# Substitutions in a minibinder against Pseudomonas serine O-acetyltransferase

The target was serine O-acetyltransferase from Pseudomonas, possibly a single domain of it.

Target sequence: MKTRSLIKSDIIAVYSTISLKSLIKSFFNPSIHACVLTRLVRNKNKVFSAIIRNLLISKHSIDISSTAIIGPALRLPHPVGIVIGDNAVLHGNITIYQNSTIGSKNGYPEIGNNTIIYPNSVIVGPINVGEHCVIGAGSFLDKSLTANTVFHR

Starting minibinder sequence: SSPSFLFAPDDEPVSDDQIEEFYKALAPVLKEAQAATAARGGGSEELAARVMAPMSKRFPKSKRLLGAAERVLFLLDEADD

Structure prediction before any mutation:
Amino acid sequence: MKTRSLIKSDIIAVYSTISLKSLIKSFFNPSIHACVLTRLVRNKNKVFSAIIRNLLISKHSIDISSTAIIGPALRLPHPVGIVIGDNAVLHGNITIYQNSTIGSKNGYPEIGNNTIIYPNSVIVGPINVGEHCVIGAGSFLDKSLTANTVFHR
Amino acid sequence: SSPSFLFAPDDEPVSDDQIEEFYKALAPVLKEAQAATAARGGGSEELAARVMAPMSKRFPKSKRLLGAAERVLFLLDEADD
């Protein structure tokens, strides 16, 4: 999807619609601002990507690699303290709560559609998290999950 | 690609009343610009000029309103990224 379409999908995920009022609201919404910067960080211009990555860090304390691939309808209810490492693949309709890390450990994670990652979670390694999974708060996950799994620890 | 839309609000909360004020300021200007573009032609650049010229003239010091207007125009643009 194109960058504008991804940003619109993130706005729809919060406000259910695209309208002049929802677009104005979205400009002042820090969760949407973080999503906008997330969509812009993946850019062919490496200087531009570096500037955007620095804005994510300085404005939100969020560090997202320019090589991460993130599908539509990203939700960041509390856009703080999130780390998404190199080459991570997040599919669509993913929710990530504050202080969660999706990182590499001898490979990158792939996160299936409609998965919710609750606060303070760590997901690492070359693993596949299936669709419709729930990662409970404070979890450390380093193994693959089949679809519809509720993981907590 | 406008730098203004990258300066989205940082820490200051925005009330529902302020959102309504911004809507009331922008909606008639946008509606008039869209009608002019429909009647006289033009693409997204002409639409943006027809919005930003009067907005900048009427609200020269309202960086938040002007930034919101620019992001609205960026997202309404139907051209491929």
């Amino acid at each position: 999807m194109k960058t504008r379409s991804l940003i619109k999908s993130d706005i729809i995920a919060v406000y259910s619609t695209i309208s002049l009022k929802s677009l104005i609201k979205s400009f002042f919404n820090p969760s949407i601002h973080a999503c906008v910067l997330t969509r812009l960080v993946r850019n062919k211009n490496k200087v531009f990507s570096a500037i955007i990555r620095n804005l994510l860090i300085s404005k939100h304390s969020i560090d997202i690699s320019s090589t991460a691939i993130i599908g539509p309808a990203l939700r960041l209810p509390h856009p703080v303290g999130i780390v998404i490492g190199d080459n991570a693949v997040l599919h669509g309709n993913i929710t990530i709560y504050q202080n969660s890390t999706i990182g590499s450990k001898n490979g990158y994670p792939e996160i299936g559609n409609n998965t919710i990652i609750y606060p303070n979670s760590v997901i690492v390694g070359p693993i596949n998290v299936g669709e419709h999974c729930v990662i409970g708060a404070g979890s450390f996950l380093d193994k693959s999950l089949t679809a519809n799994t509720v993981f907590h620890r | 690609s406008s730098p203004s839309f990258l300066f989205a609000p940082d820490d200051e909360p925005v009330s529902d009343d302020q959102i309504e004020e911004f809507y009331k300021a922008l909606a008639p200007v946008l509606k008039e610009a869209q009608a002019a573009t429909a009647a006289r032609g033009g693409g997204s650049e002409e639409l943006a000029a027809r919005v930003m010229a009067p907005m900048s003239k009427r609200f020269p010091k309202s960086k938040r309103l002007l930034g919101a207007a620019e992001r609205v125009l960026f997202l309404l643009d139907e051209a491929d990224d």

All structures and binding outcomes described here were computed, and none was measured.

## Trial 1: L6I

The substitution L6I fell in the binder's N-terminal loop, where Leu6 rested against target Ile52. The variant scored about level with the parent, the best design so far, and was not kept. Ile6 still touched Ile52, reached target Phe48 as well, and made a backbone hydrogen bond to target His33. These additions brought no clear gain, which suggested that either aliphatic isomer could serve on this hydrophobic patch.

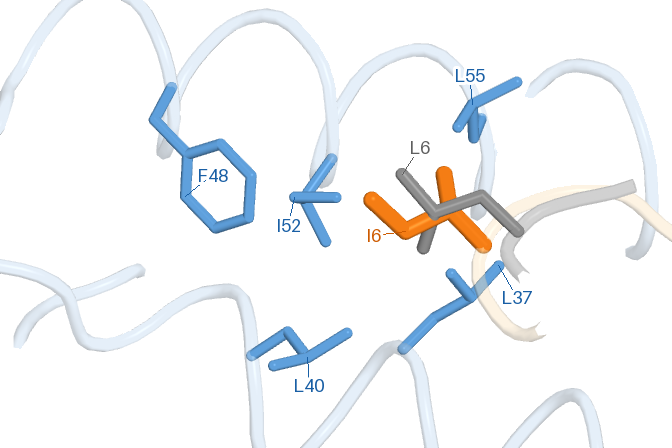
L6I is shown with the old side chain in gray, the new one in orange, and target Leu37, Leu40, Phe48, Ile52 and Leu55 in blue. Only one of the repeated predictions is pictured each time, with dashes for its possible hydrogen bonds; a bond that most other predictions lack is treated as absent in the text.

## Trial 2: F5D

In the same loop, F5D put a carboxylate in place of Phe5, whose ring lay against target Leu40. The calculation disfavored the change, and the parent was retained. Asp5 found no lasting partner on the target. In the binder's first helix, Ile19 also lost touch with target Lys25, and Phe22 with target Phe28. A short, charged side chain probably could not cover the nonpolar surface that the ring had shielded from water.

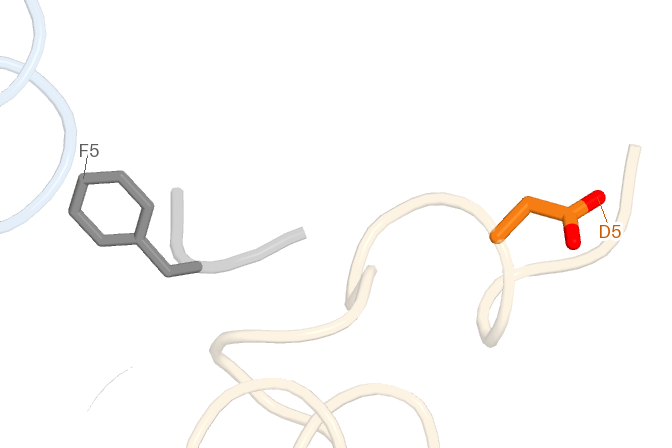
F5D is shown with the old binder superimposed on the new pose and no target residue near enough to draw.

## Trial 3: L75D

L75D altered the binder's third helix. Leu75 sat against target Ile7 and Leu23, and its backbone formed a hydrogen bond to target Lys8. The variant scored far below the parent and was discarded. No reliable bound arrangement was predicted, so Asp75 could not be assigned any contacts. The likely cause was the cost of stripping water from a carboxylate to place it between aliphatic side chains, together with the loss of the leucine's fit.

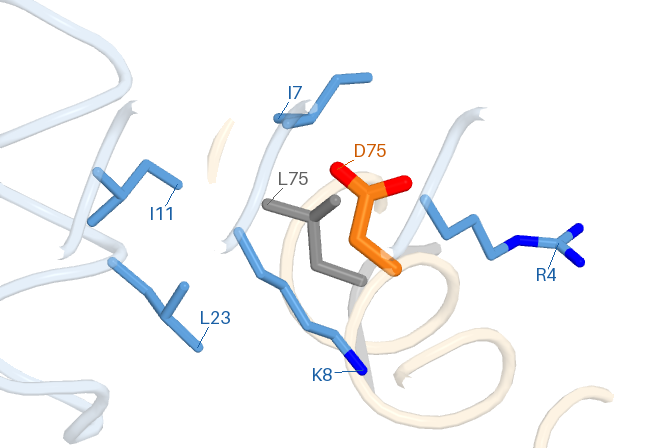
L75D is shown with the variant superimposed on the earlier design's pose, beside target Arg4, Ile7, Lys8, Ile11 and Leu23.

## Trial 4: F74P

The neighboring binder residue, Phe74, leaned on target Arg4 and also held it through a backbone hydrogen bond. F74P replaced it with proline. This design was greatly inferior by the score and was dropped. The model could not place it on the target with any certainty. Proline lacks the amide hydrogen that helical hydrogen bonding requires, so it may have distorted the end of the third helix, including Leu75, while also removing the ring that met Arg4.

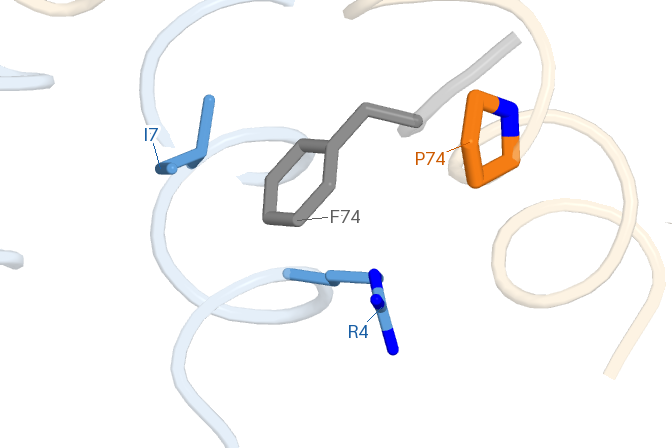
F74P is shown with the variant superimposed on the earlier design's pose, beside target Arg4 and Ile7.

## Trial 5: R71F

Binder Arg71, also in the third helix, made a hydrogen bond to the backbone of target Ser26 and lay alongside target Phe27. R71F exchanged it for an aromatic residue. The calculation favored this variant, and it became the parent.

Phe71 gave up the hydrogen bond but made nonpolar contact with target Ser26, Phe27 and Val36. The binder's N-terminal loop also gained contacts: Phe5 met target Phe27, Leu6 met target Leu37, and Asp10 formed a salt bridge with target Lys59. Among the losses was the salt bridge from binder Asp77 to target Arg4. A ring probably suited this largely hydrophobic site better than a flexible, charged side chain, although the changes in the loop may have contributed.

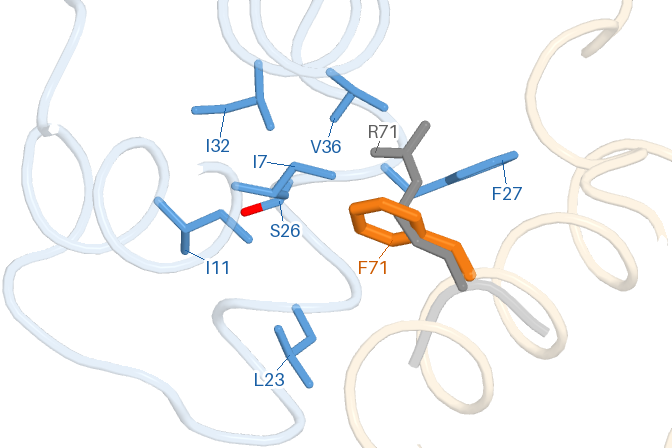
R71F is shown among target Ile7, Ile11, Leu23, Ser26, Phe27, Ile32 and Val36.

## Trial 6: A48S

A48S added a hydroxyl to Ala48, a residue in the binder's second helix with no persistent target contact. The score was essentially unchanged, so the R71F design remained the parent. Ser48 did not engage the target either, and the small rise in polarity presumably occurred too far from the interface to matter.

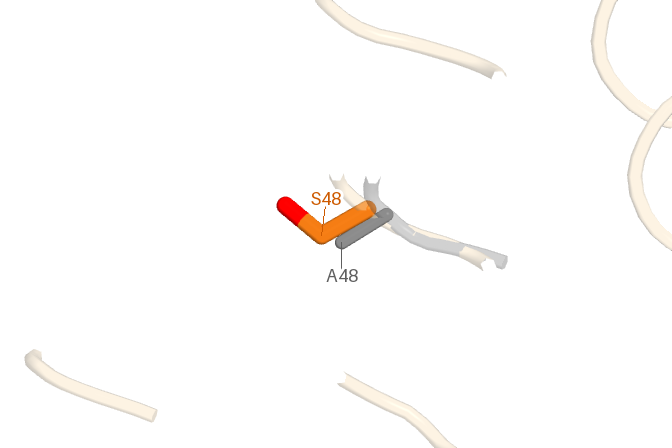
A48S is shown with no target residue within drawing distance.

## Trial 7: E21D

Glu21, in the binder's first helix, had no regular partner on the target, and E21D shortened it while preserving its charge. The calculation was indifferent to the substitution, which was not carried forward. Asp21 likewise stayed clear of the target. Aspartate is generally a poorer helix former than glutamate, but no such cost was evident here.

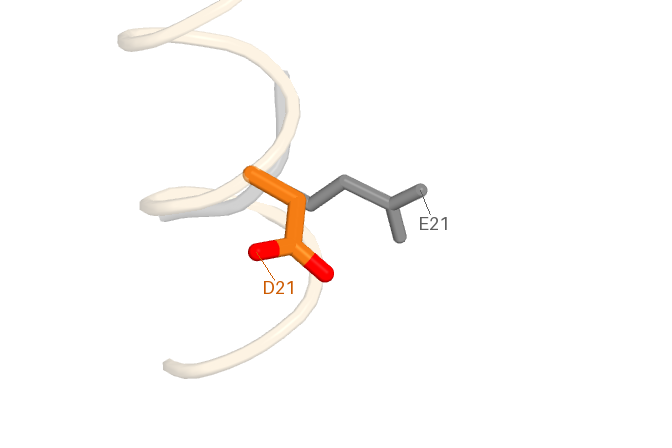
E21D is shown without target residues, since none lies close by.

## Trial 8: K31A

Farther along the first helix, K31A removed the long, positive side chain of binder Lys31, which made no sustained contact with the target. Variant and parent scored about the same, and the parent stood. Ala31 was also out of contact, so the lysine's charge appeared to contribute little to predicted binding.

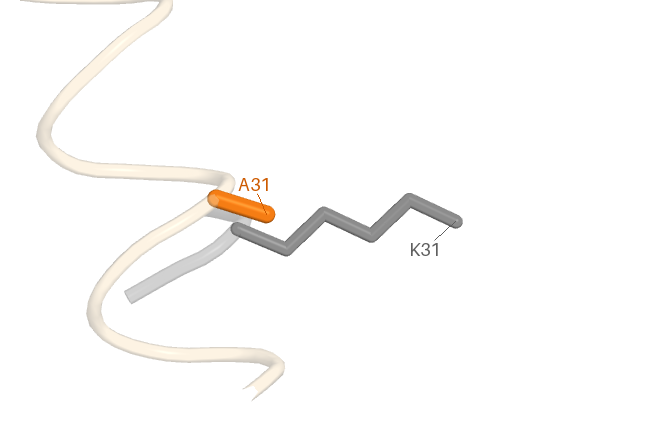
K31A is shown with no target residue near enough to include.

## Trial 9: L30W

L30W enlarged Leu30, a residue of the binder's first helix that touched target Leu20. The result was a near tie by the score, and the tryptophan was not adopted. Trp30 touched Leu20 and found no further partner. Other contacts were traded: binder Phe71 reached target Ile11, for example, while the salt bridge between binder Asp10 and target Lys59 disappeared. The position probably lay at the rim of the interface, with room for a larger ring but little more for it to cover.

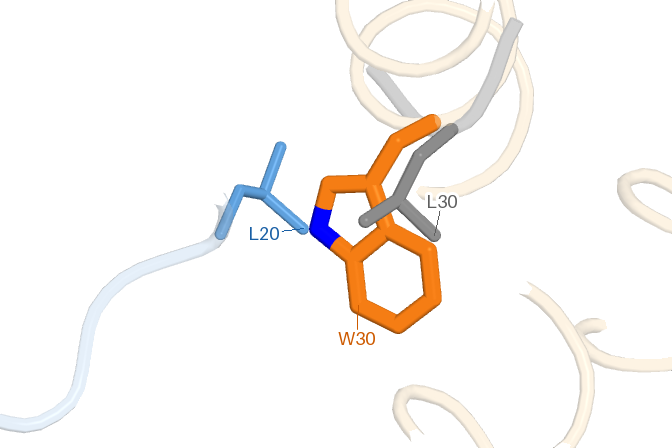
L30W is shown next to target Leu20.

## Trial 10: I19V

Ile19, in the binder's first helix, rested on target Phe28, and I19V trimmed it by one carbon. The variant was neither favored nor disfavored by the calculation, leaving the parent in place. Val19 maintained the contact with Phe28. At the binder's C-terminal end, Asp81 gained a hydrogen bond to target Thr3, while Leu75 lost contact with target Arg4. The smaller branched side chain was apparently enough to meet the target's ring.

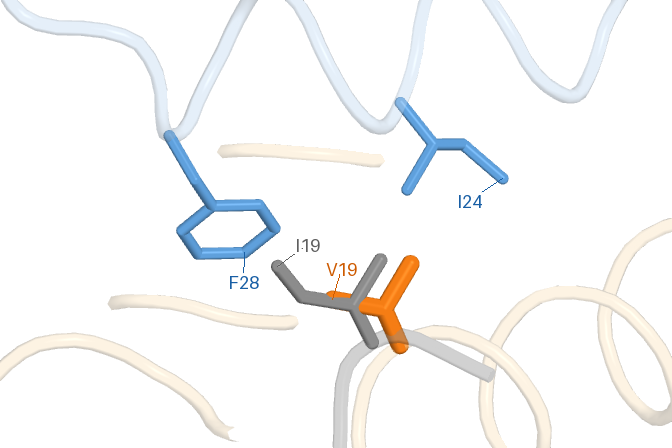
I19V is shown with target Ile24 and Phe28.

## Trial 11: F71Y

F71Y added a hydroxyl to binder Phe71, the third-helix residue that lay against target Ser26, Phe27 and Val36. The variant scored above the parent and replaced it.

Tyr71 stayed against Ser26 and Phe27 and formed a hydrogen bond to Ser26, though it no longer touched Val36. Binder Leu6 moved from target Leu37 to Phe48 and Ile52, and binder Leu76 gained contact with target Leu23. Binder Phe7 and Val72 lost contact with target Leu55 and Leu20, respectively. Tyrosine plausibly combined what the earlier residues had offered separately: a hydrogen bond at Ser26, as with arginine, and an uncharged ring beside Phe27, as with phenylalanine.

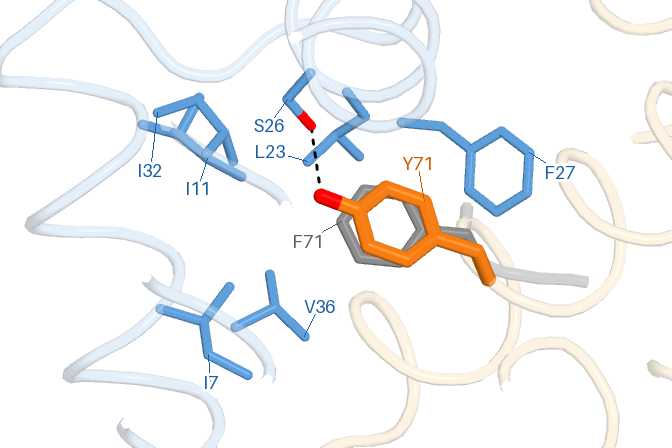
F71Y is shown surrounded by target Ile7, Ile11, Leu23, Ser26, Phe27, Ile32 and Val36.

## Trial 12: L26N

In the binder's first helix, Leu26 lay against target Leu20 and Ile24. L26N substituted a polar amide of similar size. The calculation strongly disfavored it, and the Tyr71 design stayed the parent. Asn26 held neither contact. The binder's N-terminal loop also rearranged, with Pro3 and Leu6 leaving target Phe48 and Leu6 turning to target Leu37. The aliphatic surface of Leu20 and Ile24 offered an amide no side-chain hydrogen bonds, which probably explained much of the loss, and asparagine may also have weakened the helix.

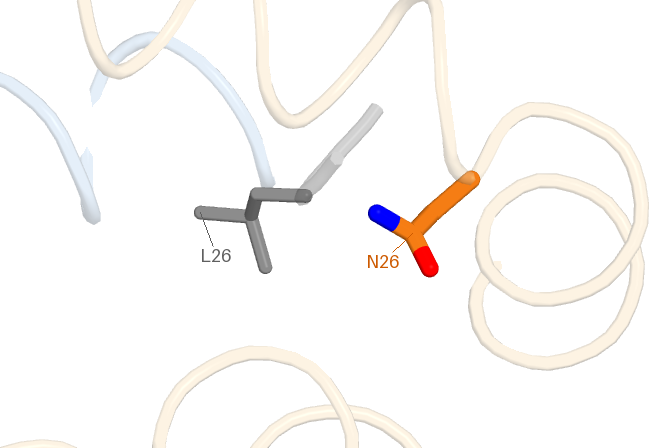
L26N is shown with the old binder overlaid on the new pose and no target residue close enough to draw.

## Trial 13: A68R

Ala68 pointed from the binder's third helix toward target Phe27 and Phe28 and touched both. A68R introduced a long, positive side chain there. The variant was far inferior by the score and was set aside. Arg68 still contacted both rings, and binder Asp77 formed a salt bridge with target Arg4. However, binder Pro3, Phe5 and Leu6 lost contact with target Phe48, Phe27 and Ile52, respectively. Although arginine can interact well with aromatic rings, here it probably brought too much bulk or charge into a space that a methyl group had filled.

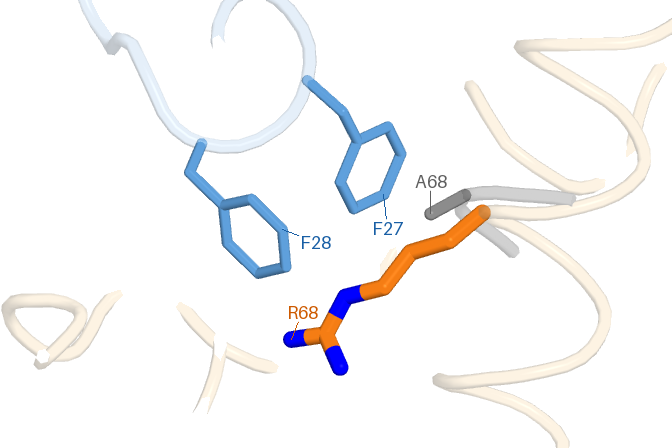
A68R is shown beside target Phe27 and Phe28.

## Trial 14: A68D

A68D placed a shorter, negative side chain at the same binder position, where the parent's alanine met target Phe27 and Phe28. It scored far below the parent and was not retained. Asp68 touched both rings and target Ile24 as well, and the other changes were confined to the binder's C-terminal tail. The contacts alone did not explain so large a drop, but burying a carboxylate among nonpolar residues was a likely cost. Since both replacements for Ala68 were larger and charged, the effects of size and charge could not be separated.

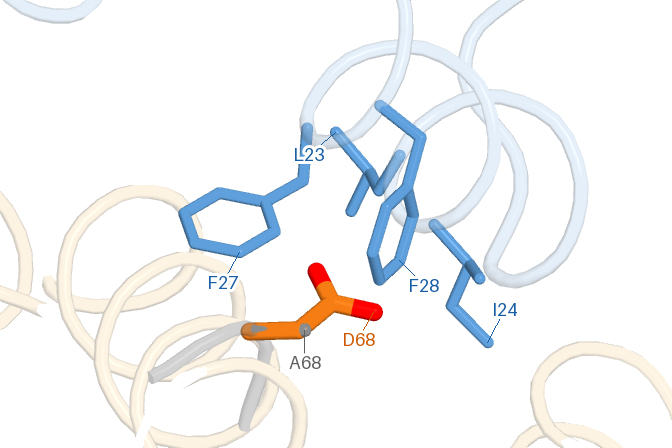
A68D is shown with target Leu23, Ile24, Phe27 and Phe28.

## Trial 15: A79V

In the binder's C-terminal tail, Ala79 made a backbone hydrogen bond to target Arg4. A79V gave it a branched side chain. The design scored on a par with the parent, which was kept. Val79 made the same hydrogen bond and added nothing else. Because the interaction ran through the main chain, the choice between these side chains probably mattered little.

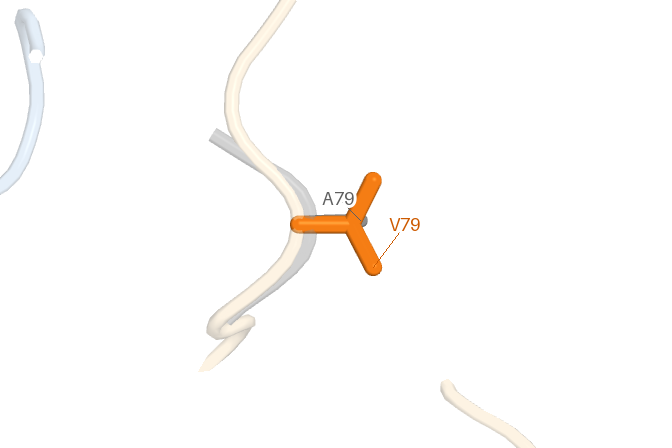
A79V is shown with no target residue close enough to the side chain to be drawn.

## Trial 16: L75H

L75H put an imidazole ring in place of binder Leu75, which contacted target Ile7 and Leu23 and made a backbone hydrogen bond to target Lys8. The substitution was disfavored by the calculation and was not kept. His75 still touched Ile7 and Leu23, but the bond to Lys8 was gone, and the binder's N-terminal loop lost contact with target Phe48 and Ile52. Histidine, polar but often uncharged, seemed to fill the site only imperfectly. This was consistent with the much larger penalty for aspartate in the earlier parent.

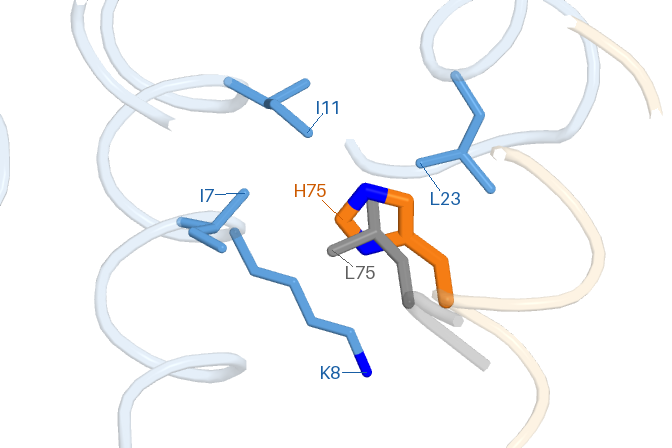
L75H is shown among target Ile7, Lys8, Ile11 and Leu23.

## Trial 17: F74W

F74W enlarged the ring of binder Phe74, which lay against target Arg4 and bonded to it through the backbone. The score barely moved, and the parent was unchanged. Trp74 preserved both interactions and extended to target Ile7 and Leu40. Binder Asp77 gained a salt bridge with Arg4, while binder Leu6 lost target Phe48 and Ile52, so gains and losses may have offset each other. Unlike proline, tryptophan presumably left the helix intact and kept an aromatic face against the arginine.

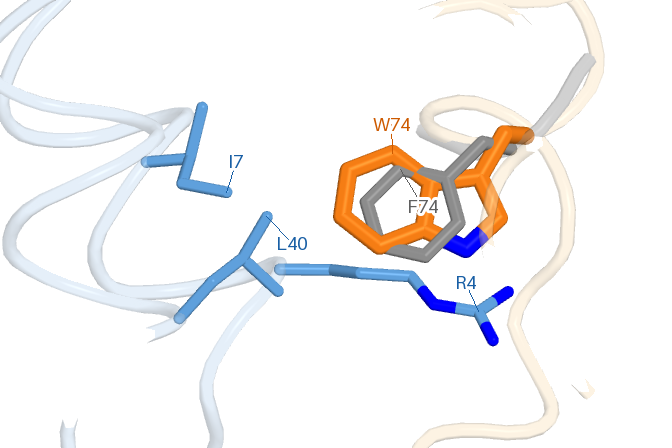
F74W is shown with target Arg4, Ile7 and Leu40.

## The best design

The best design came from trial 11. It differed from the start only by R71Y, reached through R71F and then F71Y. It scored above the starting design, and its interface was predicted with confidence.

Final sequence: SSPSFLFAPDDEPVSDDQIEEFYKALAPVLKEAQAATAARGGGSEELAARVMAPMSKRFPKSKRLLGAAEYVLFLLDEADD

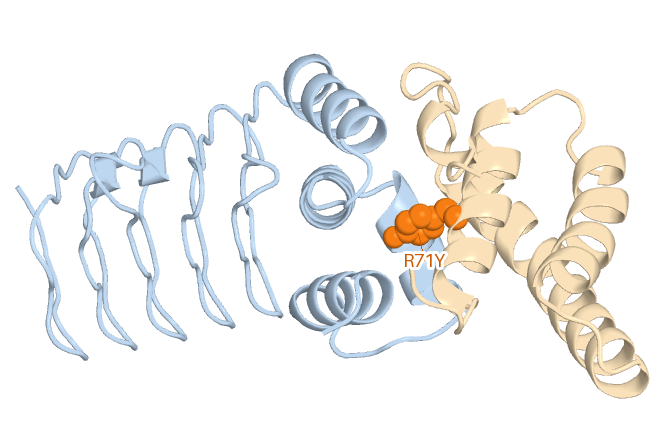
The whole final complex is shown with the target in pale blue, the binder in pale orange, and the side chain that differs from the start as orange spheres.

## What the predictions favored against this target

The predictions favored a binder that covered the hydrophobic helical surface formed by target Ile7, Leu20, Leu23, Ile24, Phe27 and Phe28. The only improvements came at binder position 71, where an aromatic ring beside target Phe27 was preferred to arginine. Tyrosine, which also made a hydrogen bond to target Ser26, scored best. Among the residues tried, the calculation preferred leucine at binder position 75 against target Ile7 and Leu23, leucine at 26 against target Leu20 and Ile24, and a small, nonpolar alanine at 68 against target Phe27 and Phe28.

Binder position 74 accepted either phenylalanine or tryptophan next to target Arg4, and position 5 did better with phenylalanine than with aspartate. Conservative or hydrophobic exchanges at binder positions 6, 19, 30 and 79 made little difference, as did the substitutions away from the interface at 21, 31 and 48. The modelled interface also included salt bridges from binder Asp10, Glu78 and Asp80 to target Lys59, Lys8 and Arg4, respectively, but no substitution tested them directly.

The predictions argued against charged or polar side chains at binder positions 26 and 75, charged ones at 68, aspartate at 5, and proline at 74. Touching more target residues did not by itself improve predicted binding. The favored side chains matched the surface they faced, being nonpolar over the hydrophobic patch and carrying a polar group where the target offered a partner.